Side-chain replacements in a nanobody against an ArsR-type protein

The target is an HTH arsR-type domain-containing protein from Pseudomonadota.

Target sequence: MLESDVQPLSAGQVEDVAEVFRLLGEPNRLRIVLACLDGAHEVGEIVERLGLSQSLTSHHLRLLRTARILRAERRGRHVAYALDDDHVRDVVANMVAHLTEAHDHHGHSHPPHDGDLDQSEGAER

Starting nanobody, numbered sequentially like the target: QVQLQESGGGLVQAGGSLRLSCAASGSSDIVVLRGWYRQAPGKQRELLASIVSEDYTNYADSVKDRFTISRDNAKNTVYLQINSLKPEDTAVYYCNSIYLLREGPLVTYWGQGTQVTVSS

This is the structural model for those sequences.
């Protein structure tokens, strides 16, 4: 086996990876990334769909763009945001799929006919 | 609240094809991921295919050369084309969708399933 195929990460590279996870670990930033999995979205659409303030959303978008997790795209007269990094998209999509499998792996996990799907109690923020 | 309804199942001869559809209604929330699963009697439910976008699909190895997932966002519908069917493909086929709720968590919705029966 050739020894040169994989290099250990430097301390600086480990810090860069850690920063990406720190940014994704904030729930509102993660929700914005999740909203952009399927394509580009304008700020107003993100604000409306996620129930965030415009100023908070713009703040998170700046952080995500600076970290190159998202990019800005021109759509006619407006700007939209999309995932800039296919690897981040893959990691996030795979984690979502994994969580779905864990919940359903132990049997038929149909929603009850008379039950509502549970919402996060954190929505009070 | 989202409702998912599968259609397109039925009885088919080995070697045949079907196109399964899963139509979603009742949602303005962001859909994050759509998938197709199947469950044969006495077996665990297995993931067959999932789609995030036209460019990001995933398939189980057992079906990747015979099954194709696609979507039509205008109709809020996801499809599974299932070709070269074999008797071992006999199962109930389910779709799911994972939504990001406004001010809420990720929520998974499941359809009721559609039966596919492949006769030899």
């Amino acid at each position: 086996m050739l020894e040169s195929d994989v290099q250990p990460l430097s301390a600086g590279q480990v810090e860069d990876v850690a920063e990406v996870f720190r940014l994704l670990g904030e729930p509102n930033r993660l929700r914005i990334v999740l909203a952009c999995l399927d394509g580009a979205h304008e700020v107003g659409e993100i604000v409306e769909r996620l129930g965030l303030s415009q100023s908070l959303t713009s703040h998170h978008l700046r952080l995500l763009r600076t970290a190159r997790i998202l990019r800005a795209e021109r759509r006619g007269r407006h700007v939209a945001y999309a995932l800039d990094d296919d690897h981040v998209r893959d990691v996030v999509a795979n984690m979502v799929a994994h969580l779905t499998e864990a919940h359903d792996h132990h049997g038929h996990s149909h929603p009850p006919h008379d039950g509502d799907l549970d919402q996060s109690e954190g929505a009070e923020r | 609240q989202v409702q998912l309804q599968e259609s397109g199942g039925g009885l088919v001869q080995a070697g045949g094809s079907l196109r399964l559809s899963c139509a979603a209604s009742g949602s303005s929330d962001i859909v994050v991921l759509r998938g197709w699963y199947r469950q044969a009697p006495g077996k665990q439910r297995e993931l067959l295919a999932s789609i995030v976008s036209e460019d990001y699909t995933n398939y189980a190895d057992s079906v990747k050369d015979r099954f194709t997932i696609s979507r039509d966002n205008a109709k809020n519908t996801v499809y599974l084309q299932i070709n070269s069917l074999k008797p071992e493909d006999t199962a109930v086929y389910y779709c799911n969708s994972i939504y990001l709720l406004r001010e809420g968590p990720l929520v998974t919705y499941w359809g009721q399933g559609t039966q596919v029966t492949v006769s030899s």

All structures and binding effects described here are predictions, not measurements, and may be mistaken.

The first mutant carries V31L in CDR1. The model cannot place the starting nanobody reliably, so its Val31 has no assignable partner. Predicted affinity is higher, and the mutant becomes the running best. Leu31 makes no consistent contact with the target, so its contacts do not explain the gain.

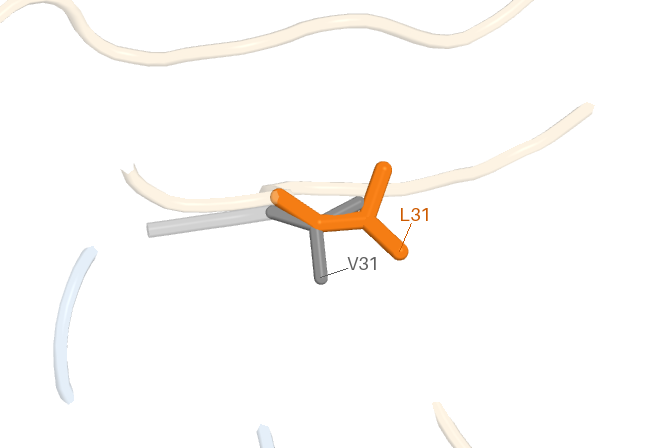
The V31L site, with the old side chain gray and the new one orange; target residues, blue in the close-ups, are too distant to appear here. Here and below, any dashes link polar atoms that lie close in one sampled model; a bond that most other predictions lack is treated as absent in the text.

V32F changes the adjacent CDR1 valine, which rests against target Leu34. The mutant is far less likely to bind, by the model, and is discarded. No reliable binding mode remains, suggesting that the space filled by valine cannot take an aromatic ring.

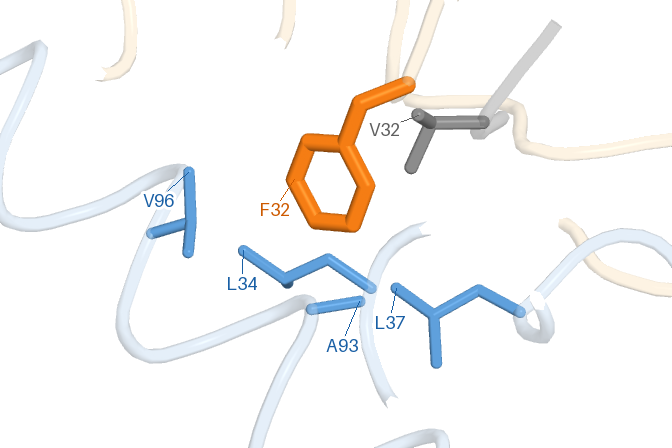
V32F with target Leu34, Leu37, Ala93 and Val96.

L33N/G104E alters CDR1 Leu33, which lies against target Ala93, Val96 and Ala97, and CDR3 Gly104, which grazes target Arg31. The predicted effect is strongly negative, and neither replacement is kept. The nanobody no longer has a well-defined position. A polar amide probably suits the nonpolar helix face poorly, but glutamate could also strain a loop shaped around glycine, and the two effects cannot be separated.

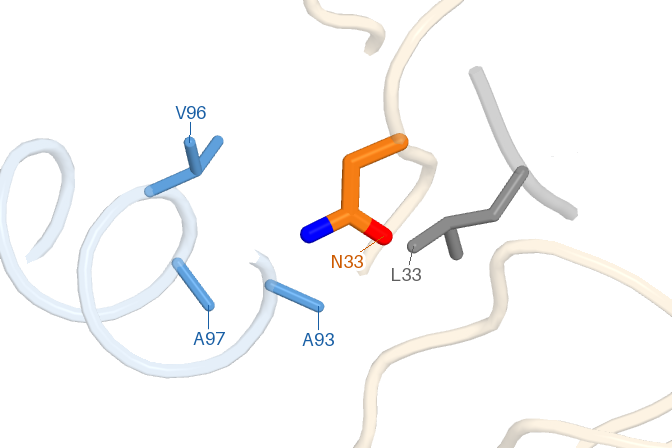
L33N with target Ala93, Val96 and Ala97.

G104L changes only that glycine at the edge of target Arg31. It is predicted to be neutral, and the running best stands. Leu104 also just brushes Arg31, while binder Leu100 gains contact with target Ala35 and binder Leu101 forms a backbone hydrogen bond with Arg31. The position seems to have room for a side chain without gaining from this one.

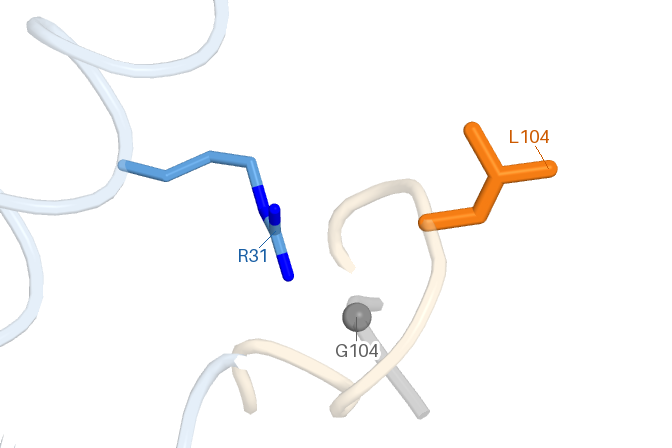
G104L beside target Arg31.

In V32T/S53L, the nanobody gives up the valine against target Leu34 and a CDR2 serine that lightly touches target Asp38. Predicted affinity is much lower, and the pair is dropped. The model finds no dependable arrangement of the complex. Threonine is close to valine in size but brings a hydroxyl to a nonpolar contact, while leucine puts a bulky hydrocarbon beside a carboxylate. Either mismatch could be responsible.

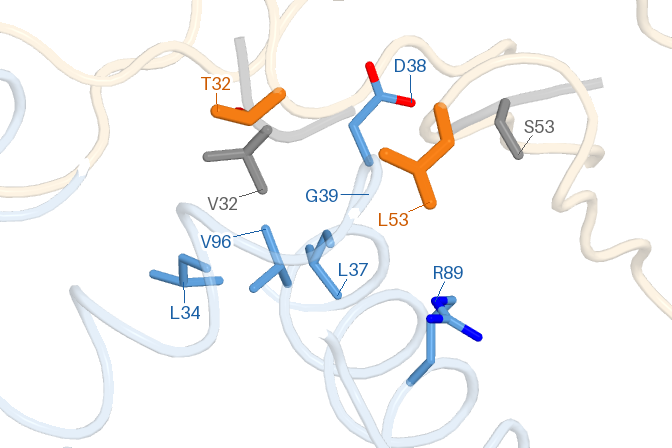
V32T/S53L laid onto the earlier design's pose, with target Leu34, Leu37, Asp38, Gly39, Arg89 and Val96.

Y56D replaces a CDR2 tyrosine that lies against target Asp86 and Arg89 and hydrogen bonds to both. Predicted affinity is about the same, so tyrosine stays. The nanobody shifts, and its Asp56 meets Arg89 in a salt bridge but also comes near target Asp90. Repulsion between the carboxylates, along with the loss of the ring's contacts, may cancel the value of the new ion pair.

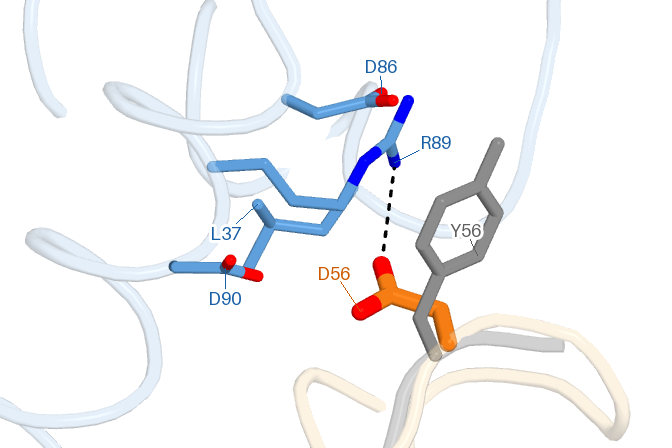
Y56D with target Leu37, Asp86, Arg89 and Asp90.

V52I adds one carbon to the CDR2 valine that contacts target Leu37. The predicted effect is neutral, and the replacement is not adopted. In a shifted pose, Ile52 reaches target Asp38 and Arg89 as well as Leu37. Both added partners are charged, which may be why more hydrocarbon contact brings no advantage.

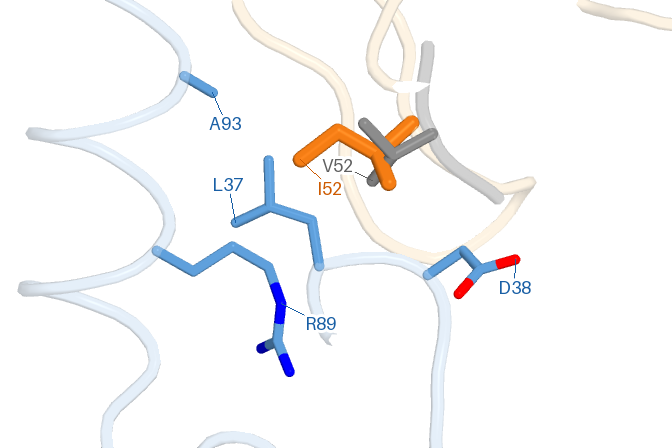
V52I with target Leu37, Asp38, Arg89 and Ala93.

R102A shortens a CDR3 arginine that hydrogen bonds to the backbone of target Glu48. By the model, this mutant is about as likely to bind as the running best, which is retained. Ala102 only skims target Arg31, Arg49 and Leu50, and binder Asp29 gains a backbone hydrogen bond with Arg49. Either the arginine's bond is worth little or the new one compensates for it.

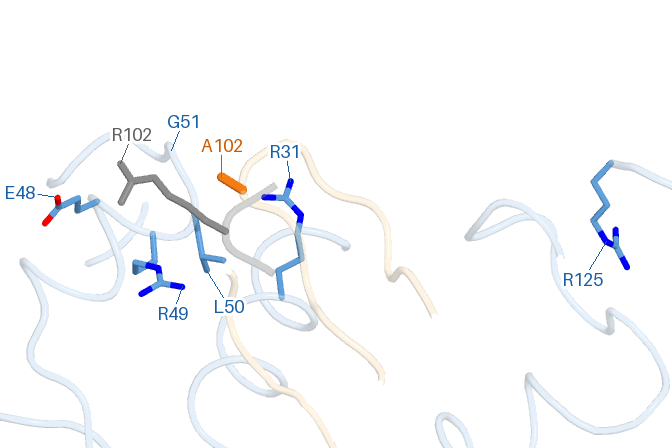
R102A with target Arg31, Glu48, Arg49, Leu50, Gly51 and Arg125.

L33R puts a charge in place of the binder leucine that covers target Ala93, Val96 and Ala97. The replacement is predicted to be deleterious and is rejected. Arg33 instead lies against target Thr100 and hydrogen bonds to it. As the nanobody moves, its Val52 gains contact with target Ala93, but its framework suffers: Tyr37 loses hydrogen bonds to target Thr100 and the Ala97 backbone, and binder Leu47 parts from Ala97. The nonpolar patch probably cannot satisfy a guanidinium group, and accommodating it elsewhere disturbs neighboring contacts.

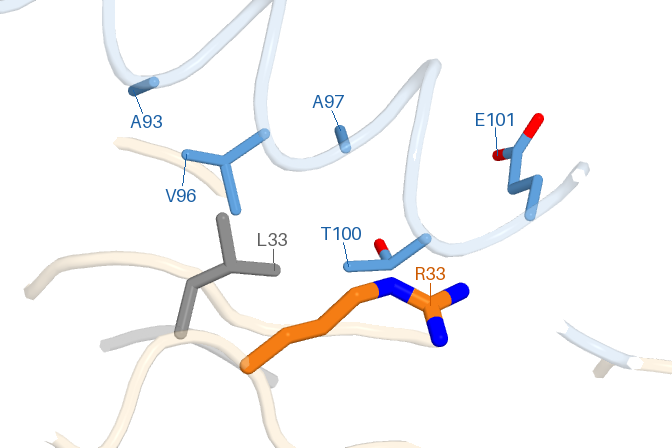
L33R with target Ala93, Val96, Ala97, Thr100 and Glu101.

R102H returns to the binder arginine bonded to the backbone of target Glu48. Predicted affinity is essentially unchanged, and arginine remains. His102 makes the same kind of bond, although the pose shifts. Taken with the alanine mutant, this suggests that neither the length nor the charge of arginine is essential here.

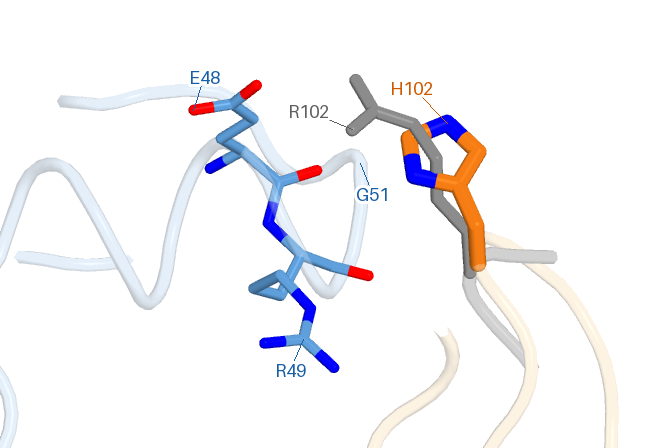
R102H with target Glu48, Arg49 and Gly51, the old binder laid onto the new pose.

V32W/I98L combines a replacement of the valine on target Leu34 with one of CDR3 Ile98, which contacts target Val96 and Thr100. The pair is predicted to be severely deleterious and is set aside. No trustworthy pose emerges. Crowding by tryptophan would agree with the phenylalanine result, though the altered branching at binder position 98 may contribute too.

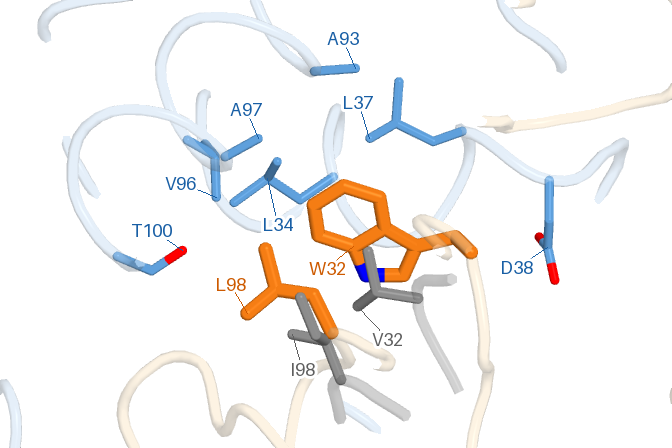
V32W/I98L with target Leu34, Leu37, Asp38, Ala93, Val96, Ala97 and Thr100.

L100D replaces a CDR3 leucine nestled among target Arg31, Leu34 and Leu50. The model makes this mutant much less likely to bind, and leucine is retained. The nanobody can no longer be placed with confidence. Burying a carboxylate between two leucines probably costs more in lost hydration and packing than the nearby arginine can repay.

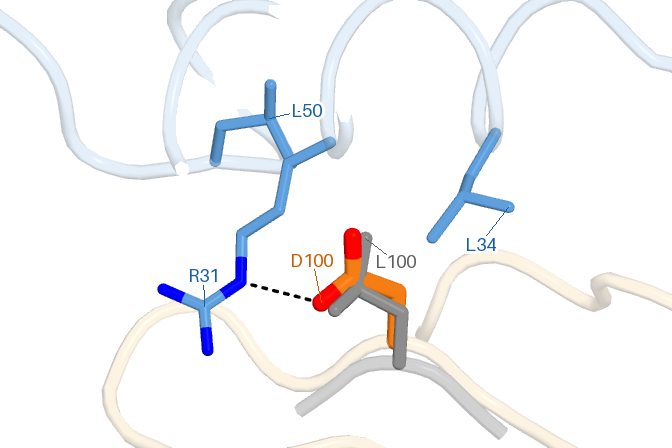
L100D with target Arg31, Leu34 and Leu50.

L101D/P105D introduces two aspartates further along CDR3, where Leu101 grazes target Arg31 and Pro105 has no persistent partner. The predicted effect is positive, and both join V31L in the running best. The pose adjusts, leaving Asp101 in light contact with target Arg49 and Asp105 with target Arg31. General attraction to this basic surface is a plausible cause, since little packing is sacrificed. No salt bridge is evident, however, and neither replacement can be credited alone.

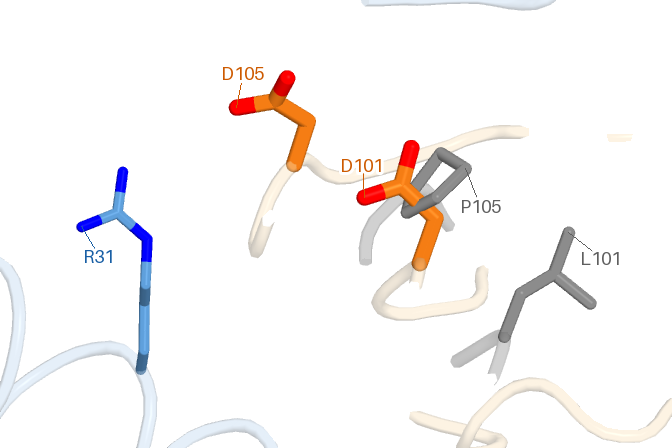
L101D/P105D with target Arg31.

L31N/D101Q alters two peripheral binder residues, Leu31, which now brushes target Asp38, and Asp101, at the fringe of target Arg49. Predicted affinity is lower, so the running best keeps leucine and aspartate. Both new residues preserve those faint contacts, but the nanobody moves. Its framework Leu47 loses contact with target Ala97 and His98, as well as a backbone hydrogen bond with target Glu101. The cost may therefore arise indirectly, through orientation, from either replacement or both.

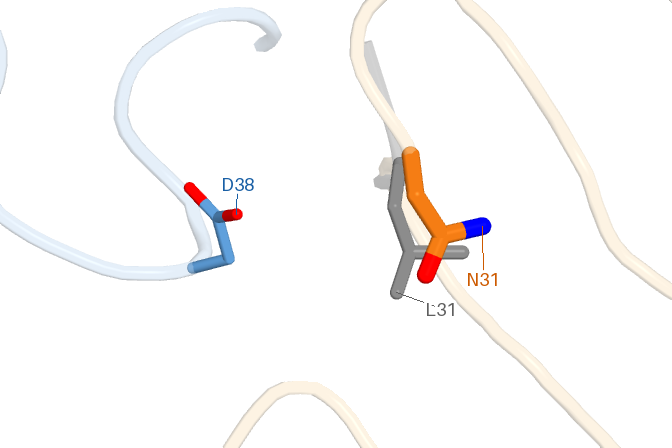
L31N beside target Asp38.

Y56H exchanges the CDR2 tyrosine, which in the current pose leans on target Arg89, for a smaller ring. It is predicted to be beneficial and enters the running best. His56 keeps the contact with Arg89, and a shift brings binder Val52 against target Asp38. Histidine may let the loop settle more closely than tyrosine does, without the negative charge that aspartate brought near target Asp90.

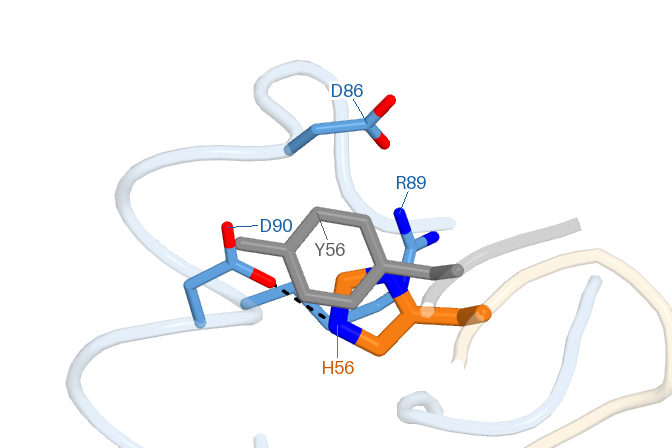
Y56H with target Asp86, Arg89 and Asp90.

L106A trims a CDR3 leucine that sits against target Val96. Predicted affinity is far lower, and the mutant is not kept. Ala106 has no stable contact with the target. In the altered pose, binder His56 gains contact with target Asp86 while binder Val52 leaves target Asp38. Alanine is probably too short to complete the nonpolar cluster around Val96.

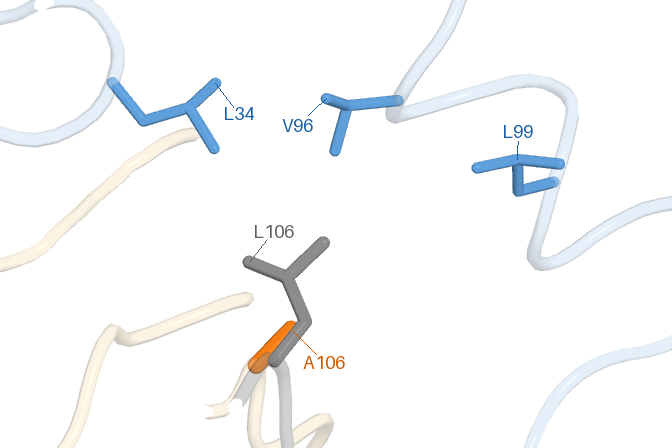
L106A with target Leu34, Val96 and Leu99.

The best design overall is V31L/Y56H/L101D/P105D. By the model, it is far more likely to bind than the starting nanobody, and its interface is predicted with confidence.

Final sequence: QVQLQESGGGLVQAGGSLRLSCAASGSSDILVLRGWYRQAPGKQRELLASIVSEDHTNYADSVKDRFTISRDNAKNTVYLQINSLKPEDTAVYYCNSIYLDREGDLVTYWGQGTQVTVSS

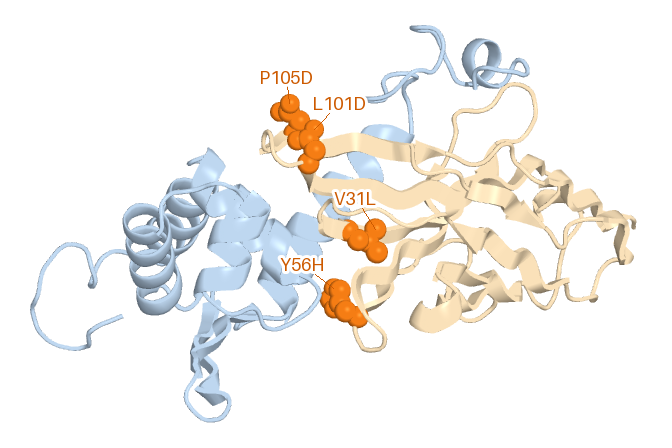
The whole final complex, with the target pale blue, the nanobody pale orange and the side chains that differ from the start as orange spheres.

The predictions favor a binder that covers the target's nonpolar helical surfaces with aliphatic side chains of matching size. Binder Val32 meets target Leu34, binder Leu100 lies among target Arg31, Leu34 and Leu50, and binder Leu33, Ile98 and Leu106 converge on target Val96. Around this core, binder Tyr37, Leu47, Thr108 and Trp110 hold the target stretch from Ala97 to Glu101, and binder Asp29 and Ile30 engage the region of target Arg49, although no mutant tests these positions directly.

At the rim, the predictions favor leucine at binder position 31, histidine at 56 against target Arg89, and the pair of aspartates at 101 and 105 near the target's Arg49 and Arg31. Binder positions 52, 102 and 104 tolerate the single replacements tried. The changes they disfavor are aromatic bulk at binder position 32, charge in the nonpolar contacts at 33 and 100, a shortened side chain at 106, and replacements that draw framework Leu47 away from the target.